The target is a DUF2947 domain-containing protein from Gammaproteobacteria.

Target sequence: MKYIPLSEYKHAWVFRHAELTVPAEDLEQIKPLTPTAANDLWRNNISKQGKNPDDLADDDWPMLPLSWDAKGHWQERWESDDAQMPEEIVEELNFNIGWTPETTVYYCIDSDAVIETRWDIFCRHWKNFLFFDDNTILIGRKRKQAVQFHQDGTFDIGVKGTVPSASE

Starting nanobody, numbered sequentially along the chain: QVQLAETGGGLVQPGGARTLSCAASESINNFILLGWYRQAPGKPRELVAEILDNGRALYGDSLKGRFTISRDNAANTVNLQMNNLAPEDTALYYCNAMRLPGADPINYWGQGTQVTVSS

Here is the predicted structure of the unmutated complex.
Amino acid sequence: MKYIPLSEYKHAWVFRHAELTVPAEDLEQIKPLTPTAANDLWRNNISKQGKNPDDLADDDWPMLPLSWDAKGHWQERWESDDAQMPEEIVEELNFNIGWTPETTVYYCIDSDAVIETRWDIFCRHWKNFLFFDDNTILIGRKRKQAVQFHQDGTFDIGVKGTVPSASE
Amino acid sequence: QVQLAETGGGLVQPGGARTLSCAASESINNFILLGWYRQAPGKPRELVAEILDNGRALYGDSLKGRFTISRDNAANTVNLQMNNLAPEDTALYYCNAMRLPGADPINYWGQGTQVTVSS
């Protein structure tokens, strides 16, 4: 897997936000992929037809209702400064997904922008990752579960499907 | 060349309320993030509130509930409603607008408006 420096990621500033501090040791685990590596991951795991979550084809697995088993709400928890709200979304995600803290995850923004990190790093800093709305899809390395965070403030949890061949 | 102009400051009694307004020289929809910061004498500048174009907001520590940021697209302003003001809220309040053309932001700042809460 090839990476770019975090400082070159288009929204790198969110990880430097003064109110959403990220320790240096955690920053080392936030690893944006090169555009080529991101494209390969996207095409193998998300879609060969669409380049971002808004242009997926009707037969791409994120567009299929059967891919999704559970629904939740992230935006109200993101906006809350109640100390319990961040822990509640993490508990809900863990209850439905069952990844270990060391599980490698891919935060898939679009075909040219994918961030690799650990599950525990995402869970600690989910507000930084979700700072800007992208309809982002989260998948695990060699895992079948997936999450999609929607611009309407909800999320879906389910199972990654097969990737259809691109239309000719 | 972006210009931000704050209004609404002044002297207020403890427990009082104020609405600050920030007018921008171009559409507020041109910025990825709009916000209010404050700086008290001898202290670093700190975030009060910031708001995205979809209305989602983040507040400085312990300010949510007392302070509310909003955007008014028709008036082309970003506003800060401050309630239950205390002497600790005395500061110069700055409007901020941000563009993010790449990995590093470009920030624009107003000149600030003073809010003074009598002790």
């Amino acid at each position: 897997m090839k990476y770019i420096p975090l400082s070159e990621y288009k929204h790198a500033w969110v990880f430097r936000h003064a109110e959403l501090t990220v320790p240096a040791e955690d920053l080392e685990q936030i690893k944006p992929l090169t555009p080529t590596a991101a494209n390969d991951l996207w095409r193998n795991n998300i879609s060969k037809q669409g380049k971002n979550p808004d242009d997926l084809a009707d037969d791409d697995w994120p567009m299929l209702p059967l891919s999704w088993d559970a629904k939740g709400h992230w935006q109200e928890r993101w906006e809350s400064d109640d100390a319990q709200m961040p822990e509640e979304i993490v508990e809900e995600l863990n209850f439905n997904i069952g990844w270990t803290p060391e599980t490698t995850v891919y935060y898939c923004i679009d075909s040219d922008a994918v961030i690799e990190t650990r599950w525990d790093i995402f869970c600690r800093h989910w507000k930084n990752f979700l700072f800007f709305d992208d309809n982002t899809i989260l998948i695990g390395r060699k895992r079948k579960q997936a999450v999609q965070f929607h611009q309407d403030g909800t999320f879906d949890i389910g199972v990654k499907g097969t990737v259809p061949s691109a239309s000719e | 060349q972006v210009q931000l102009a704050e209004t609404g400051g002044g002297l207020v009694q403890p427990g009082g309320a104020r609405t600050l307004s920030c007018a921008a020289s171009e559409s507020i929809n041109n910025f990825i993030l709009l916000g209010w910061y404050r700086q008290a004498p001898g202290k670093p500048r700190e975030l009060v509130a910031e708001i995205l174009d979809n209305g989602r907001a983040l507040y400085g520590d312990s300010l949510k509930g007392r302070f509310t940021i909003s955007r008014d697209n028709a008036a082309n302003t970003v506003n800060l409603q401050m309630n239950n003001l205390a002497p600790e809220d005395t500061a110069l309040y700055y409007c901020n607008a941000m563009r993010l053309p790449g990995a590093d932001p470009i920030n624009y700042w107003g000149q600030g408006t003073q809010v003074t809460v009598s002790s």

All structures and outcomes here are computed predictions about the binding interface, not measurements.

What happens with glycine in place of the binder's Arg56 and proline in place of Leu100? In CDR2, Arg56 lies against the target's Trp74, Gln75, Trp78 and Glu79 and hydrogen-bonds to the Leu130 and Phe131 backbone. In CDR3, Leu100 touches the target's His11 and Phe132.

Prediction: The pair is very harmful, and no reliable complex emerges. Glycine removes a well-connected side chain and proline constrains the loop, so either could be responsible.

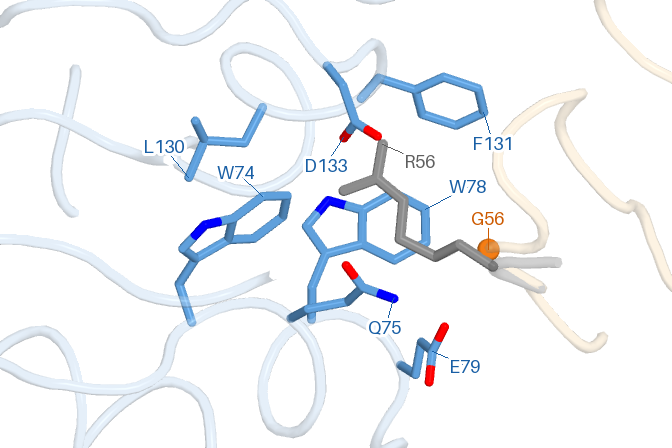
Glycine in place of Arg56, overlaid on the parent's pose near target Trp74, Trp78 and Phe131, with the old side chain gray, the new residue orange and the target blue. Throughout, dashed lines are the polar contacts of just the one model drawn; the discussion ignores those that don't recur across predictions.

How does a candidate fare with leucine in place of Ile32 and arginine in place of Asn54? Ile32, in CDR1, rests on the target's Phe132, while Asn54, in CDR2, has no consistent partner.

Prediction: It finishes level with the parent sequence in silico and is set aside. Leucine keeps the same hydrophobic contact, and arginine only grazes the target's Asp133 and Gln151.

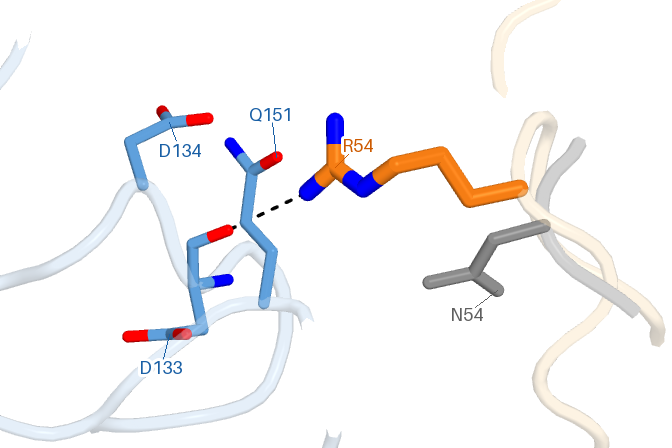
Arginine in place of Asn54, with target Asp133, Asp134 and Gln151.

What about glutamate in place of Ile32 and threonine in place of Leu52? Both original residues meet the target's Phe132, and Leu52, in CDR2, also meets Phe131.

Prediction: This candidate comes out ahead in the prediction and becomes the parent sequence. Both polar replacements keep those contacts, while the binder's Arg56 trades contact with target Glu79 for a hydrogen bond to the Asp133 backbone. CDR2 may settle differently, but neither substitution can be credited alone.

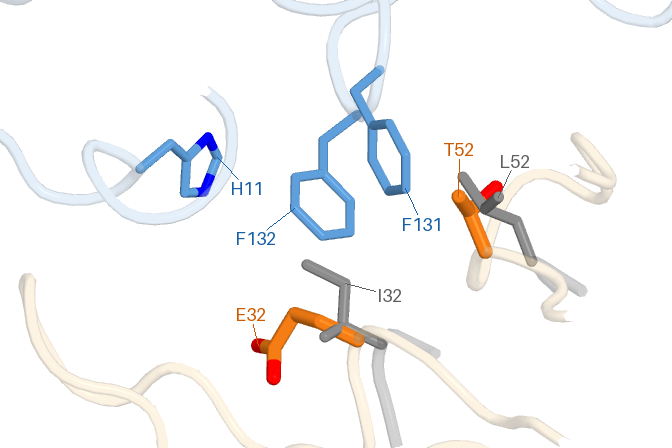
Threonine in place of Leu52 and glutamate in place of Ile32, with target His11, Phe131 and Phe132.

What follows from serine in place of Leu33 and valine in place of Leu58? Leu33, in CDR1, contacts the target's Trp13 and Phe131, and Leu58, in CDR2, contacts its Leu20 and Trp78.

Prediction: The candidate underperforms badly in silico, with no dependable binding geometry. Both side chains shrink, probably leaving hydrophobic target surface poorly covered.

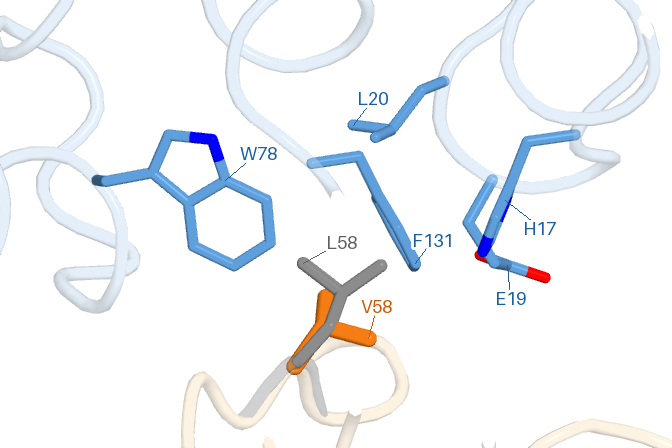
Valine in place of Leu58, overlaid on the parent's pose near target Leu20 and Trp78.

How about phenylalanine in place of Leu58 and asparagine in place of Gly102? Leu58 sits against the target's Leu20 and Trp78, whereas Gly102, in CDR3, just brushes its Lys10.

Prediction: The pair is helpful, and both substitutions are carried forward. Phe58 keeps leucine's partners and adds the target's His17 and Glu19, while Asn102 remains peripheral. The broader ring plausibly explains the gain, though it is not tested alone. Some contacts are lost, including the salt bridge from binder Asp104 to target Arg16.

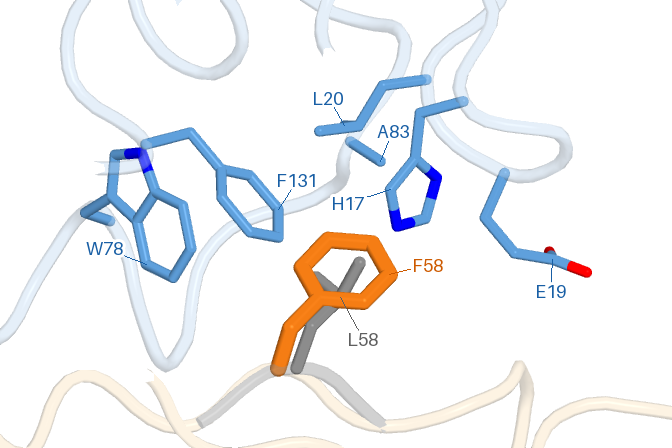
Phenylalanine in place of Leu58, with target His17, Glu19, Leu20 and Trp78.

What is the effect of tryptophan in place of Asn107, a CDR3 residue with no lasting hold on the target?

Prediction: This candidate outperforms the parent sequence in silico and replaces it. Trp107 settles against the target's Trp13, and the binder's Met98, Asn54 and Lys64 gain contacts with target Phe132, Asp134 and Asp81, respectively. The large ring likely helps by covering more of Trp13.

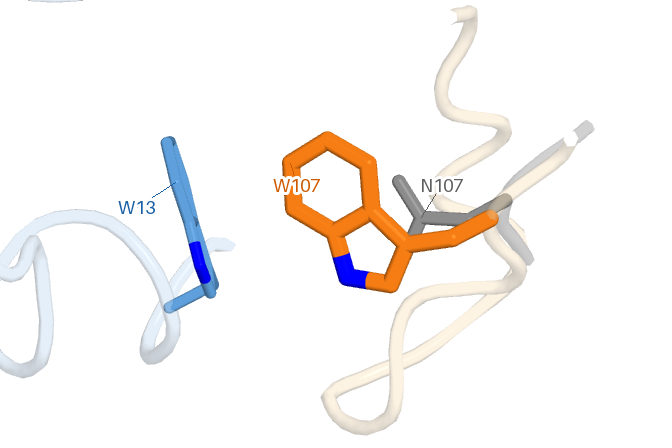
Tryptophan in place of Asn107, with target Trp13.

What does phenylalanine do in place of Leu100, which now leans on the target's Phe132?

Prediction: It comes out far behind. The ring leaves Phe132 for the target's Lys10, His11, Ala12 and Trp13, and the binder's Arg56 loses its hydrogen bond to target Asp133 and a salt bridge to Asp134. Accommodating the extra bulk may shift the whole binder.

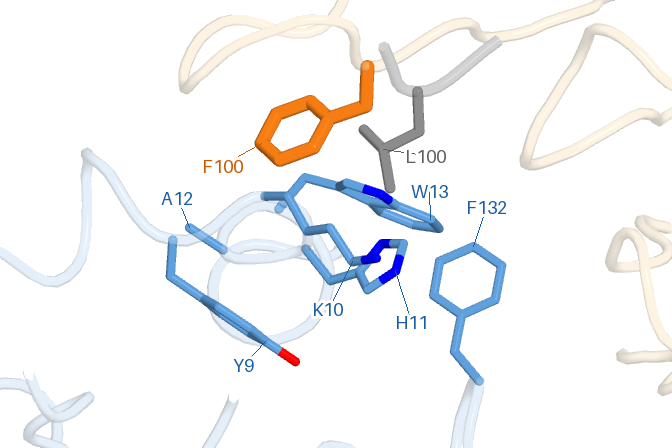
Phenylalanine in place of Leu100, with target Lys10, His11, Trp13 and Phe132.

How does the design respond to glycine in place of Pro105, a CDR3 residue lying against the target's Trp13?

Prediction: The substitution is very harmful. Gly105 makes no consistent contact, and the binder's Met98 slips off target Phe132. Proline probably supplies both a surface for Trp13 and stiffness for the loop.

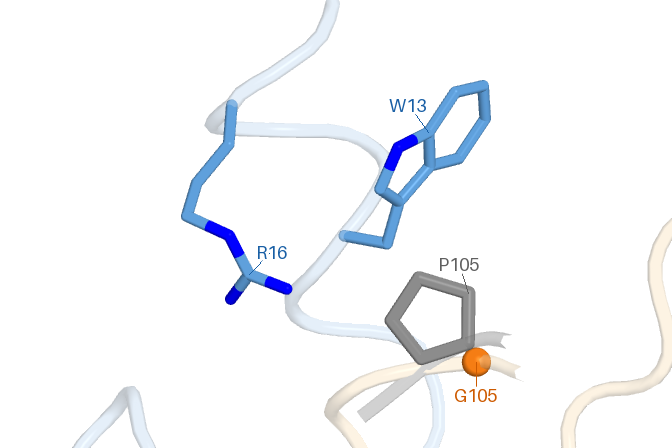
Glycine in place of Pro105, with target Trp13 and Arg16.

What results from isoleucine in place of Gly55 and aspartate in place of Leu100? Gly55, in CDR2, skims the target's Gln75 and Glu79, and Leu100 meets its Phe132.

Prediction: The candidate falls far behind the parent sequence, yielding no trustworthy complex. A charge may be unwelcome beside Phe132, or branched isoleucine may strain the CDR2 turn.

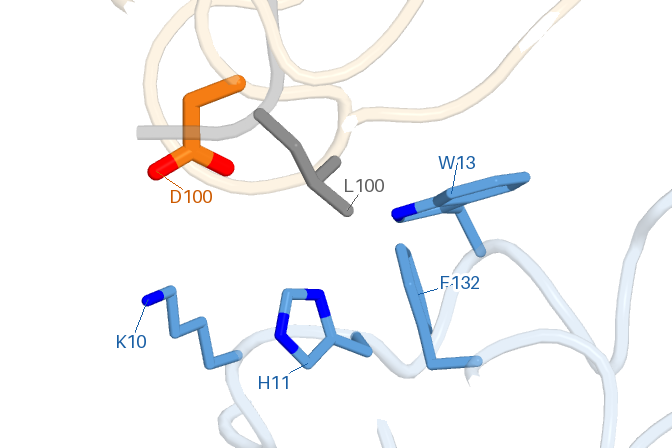
Aspartate in place of Leu100, with target His11, Trp13 and Phe132.

What about serine in place of Asp53, a CDR2 residue without a regular target partner?

Prediction: The substitution is harmless but is not kept. Serine also stays clear of the target, which probably explains why removing the charge matters little.

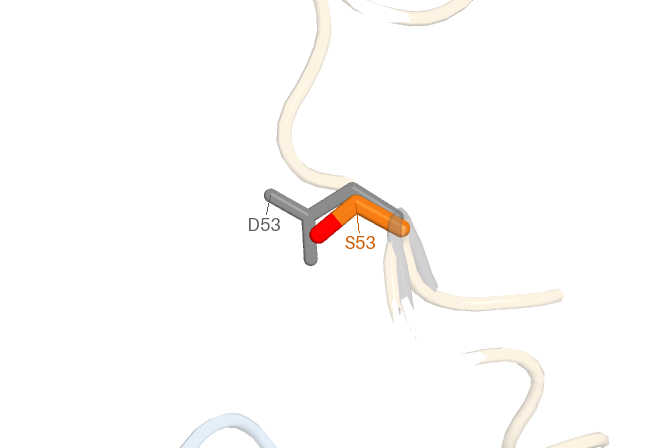
Serine in place of Asp53, with no target residue near enough to be drawn.

How does valine fare in place of Tyr59, a CDR2 residue in glancing contact with the target's Glu79?

Prediction: It makes no real difference, so the parent sequence stands. Valine has no stable contact. The binder's Asp61 gains a hydrogen bond to the target's Ala83 backbone but nears the like-charged Asp82, and hydrogen bonds elsewhere disappear, so gains and losses may cancel.

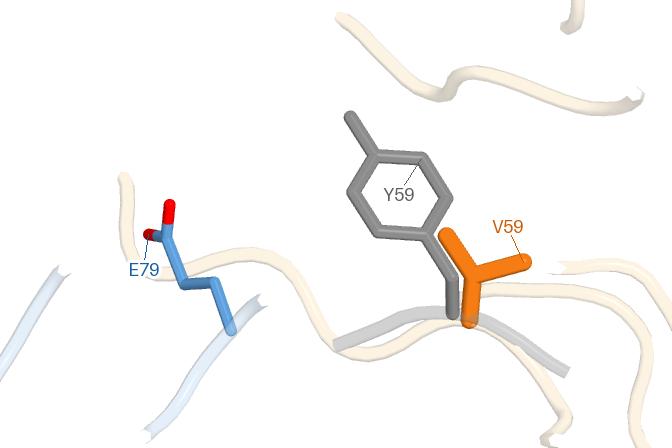
Valine in place of Tyr59, with target Glu79.

What happens with leucine in place of Gly55 and alanine in place of Arg56? Gly55 skirts the target's Gln75 and Glu79. Arg56 now lies along its Trp74, Gln75, Trp78 and Phe131, hydrogen-bonds to the Leu130, Phe131 and Asp133 backbone, and pairs with Asp134.

Prediction: This candidate underperforms by a wide margin. Ala56 retains only target Trp78, Leu55 stays marginal, and the binder's Asn54 changes partners. Losing arginine's long chain and charged tip is the likeliest cause, although leucine may contribute.

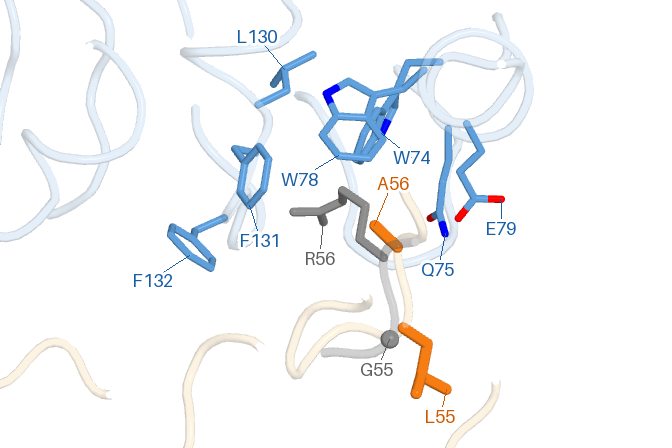
Alanine in place of Arg56 and leucine in place of Gly55, with target Trp74, Gln75, Trp78 and Phe131.

What comes of asparagine in place of Gly55 and tryptophan in place of Ala103? Gly55 lightly meets the target's Gln75 and Glu79. Ala103, in CDR3, touches target Glu8 and hydrogen-bonds through its backbone to Arg16.

Prediction: The candidate comes out behind. Asn55 adds no contact, and Trp103 only brushes the target's Ser7 to Lys10 and Arg16, losing the hydrogen bond. The ring may be too large to seat here, though asparagine could share the blame.

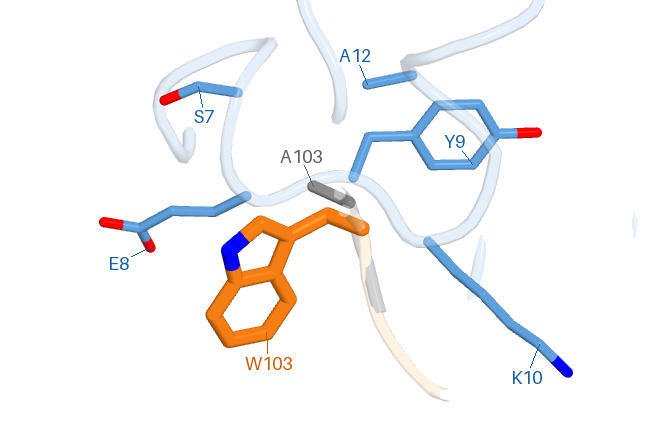
Tryptophan in place of Ala103, with target Ser7, Glu8, Tyr9 and Lys10.

And valine in place of Ala103, with the same target partners, Glu8 and Arg16?

Prediction: Valine is harmless but brings no gain, so alanine stays. Both interactions survive, although the binder's Leu100 loses touch with target Phe132. The site seems to tolerate a modest increase in size.

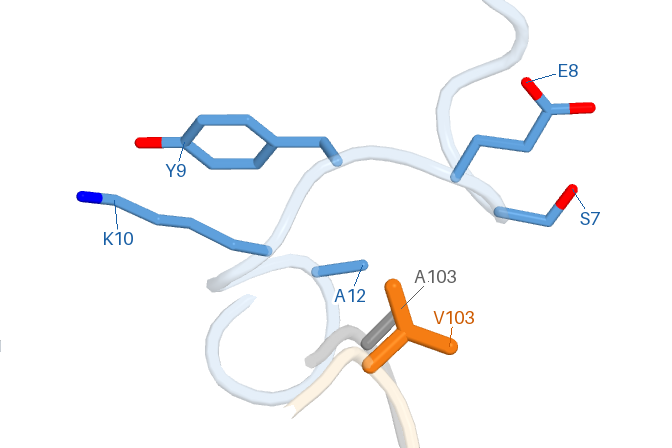
Valine in place of Ala103, with target Ser7, Glu8, Tyr9 and Lys10.

What follows from threonine in place of Ala57 and tyrosine in place of Trp107? Ala57, in CDR2, hydrogen-bonds through its backbone to the target's Glu79, and Trp107 rests against its Trp13.

Prediction: The pair underperforms the parent sequence. Thr57 preserves the backbone bond, while Tyr107 hydrogen-bonds to target Trp13 instead of lying against it. That suggests broad ring contact is worth more here, though threonine's share is unknown.

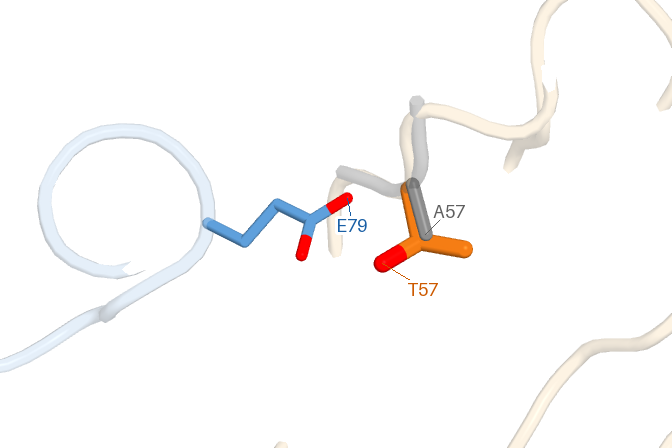
Threonine in place of Ala57, with target Glu79.

What does threonine do in place of Pro105, which nestles against the target's Trp13?

Prediction: It is severely harmful, leaving no credible bound arrangement. Threonine is close to proline in size yet fares badly, as glycine does, which points to the shape and rigidity of the ring.

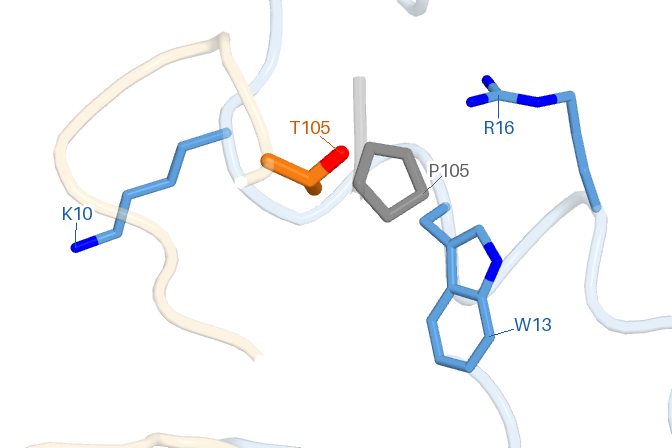
Threonine in place of Pro105, with target Lys10, Trp13 and Arg16.

How does a candidate fare with alanine in place of Gly55 and tyrosine in place of Leu100? Gly55 grazes the target's Gln75 and Glu79, and Leu100 contacts its Phe132.

Prediction: It comes out far behind. Ala55 remains peripheral. Tyr100 keeps target Phe132 and adds Lys10, His11 and Trp13, but the binder's Met98 loses target Trp13 and Ala103 loses its bond to target Arg16. As with phenylalanine, a bulky ring may displace neighboring residues, though alanine's effect is not isolated.

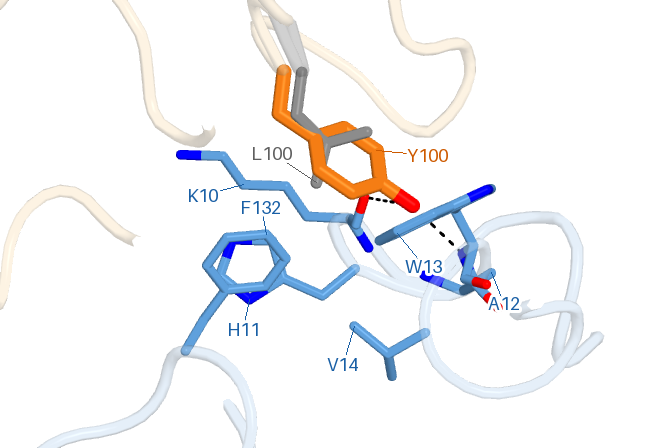
Tyrosine in place of Leu100, with target Lys10, His11, Trp13 and Phe132.

The best design overall carries Glu32, Thr52, Phe58, Asn102 and Trp107. It comes out far ahead of the starting nanobody in the prediction, with a confidently modelled interface.

Final sequence: QVQLAETGGGLVQPGGARTLSCAASESINNFELLGWYRQAPGKPRELVAEITDNGRAFYGDSLKGRFTISRDNAANTVNLQMNNLAPEDTALYYCNAMRLPNADPIWYWGQGTQVTVSS

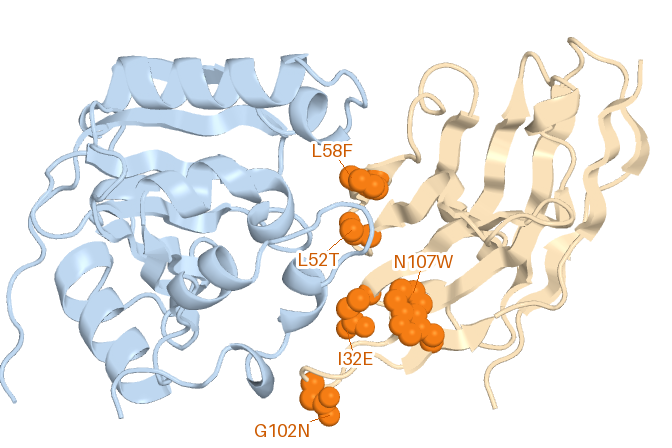
The final complex, with the target pale blue, the binder pale orange and side chains that differ from the start as orange spheres.

The predictions favor a binder that covers this target's aromatic residues with well-fitted side chains. Around the target's Trp13, they favor rigid proline at binder position 105 and tryptophan at 107, alongside Leu33 and Met98. At the target's Phe131 and Phe132, polar Glu32 and Thr52 are acceptable, while position 100 does best with leucine among the residues tried.

In CDR2, the favored pattern is arginine at 56, spanning the target's Trp74 and Trp78 and the stretch from Leu130 to Asp134, with phenylalanine at 58 against target Leu20 and Trp78. Support for both comes from paired substitutions. Binder positions 53 and 59 appear tolerant, and 103 accepts alanine or valine.

The predictions argue against replacing the binder's Pro105, putting an aromatic ring at 100, shortening Arg56, or shrinking 33 and 58 together. Gly55 is safest left alone, since every candidate that changes it falls behind, though always with another substitution. Added bulk is favored only where it extends the interface without unseating its central contacts.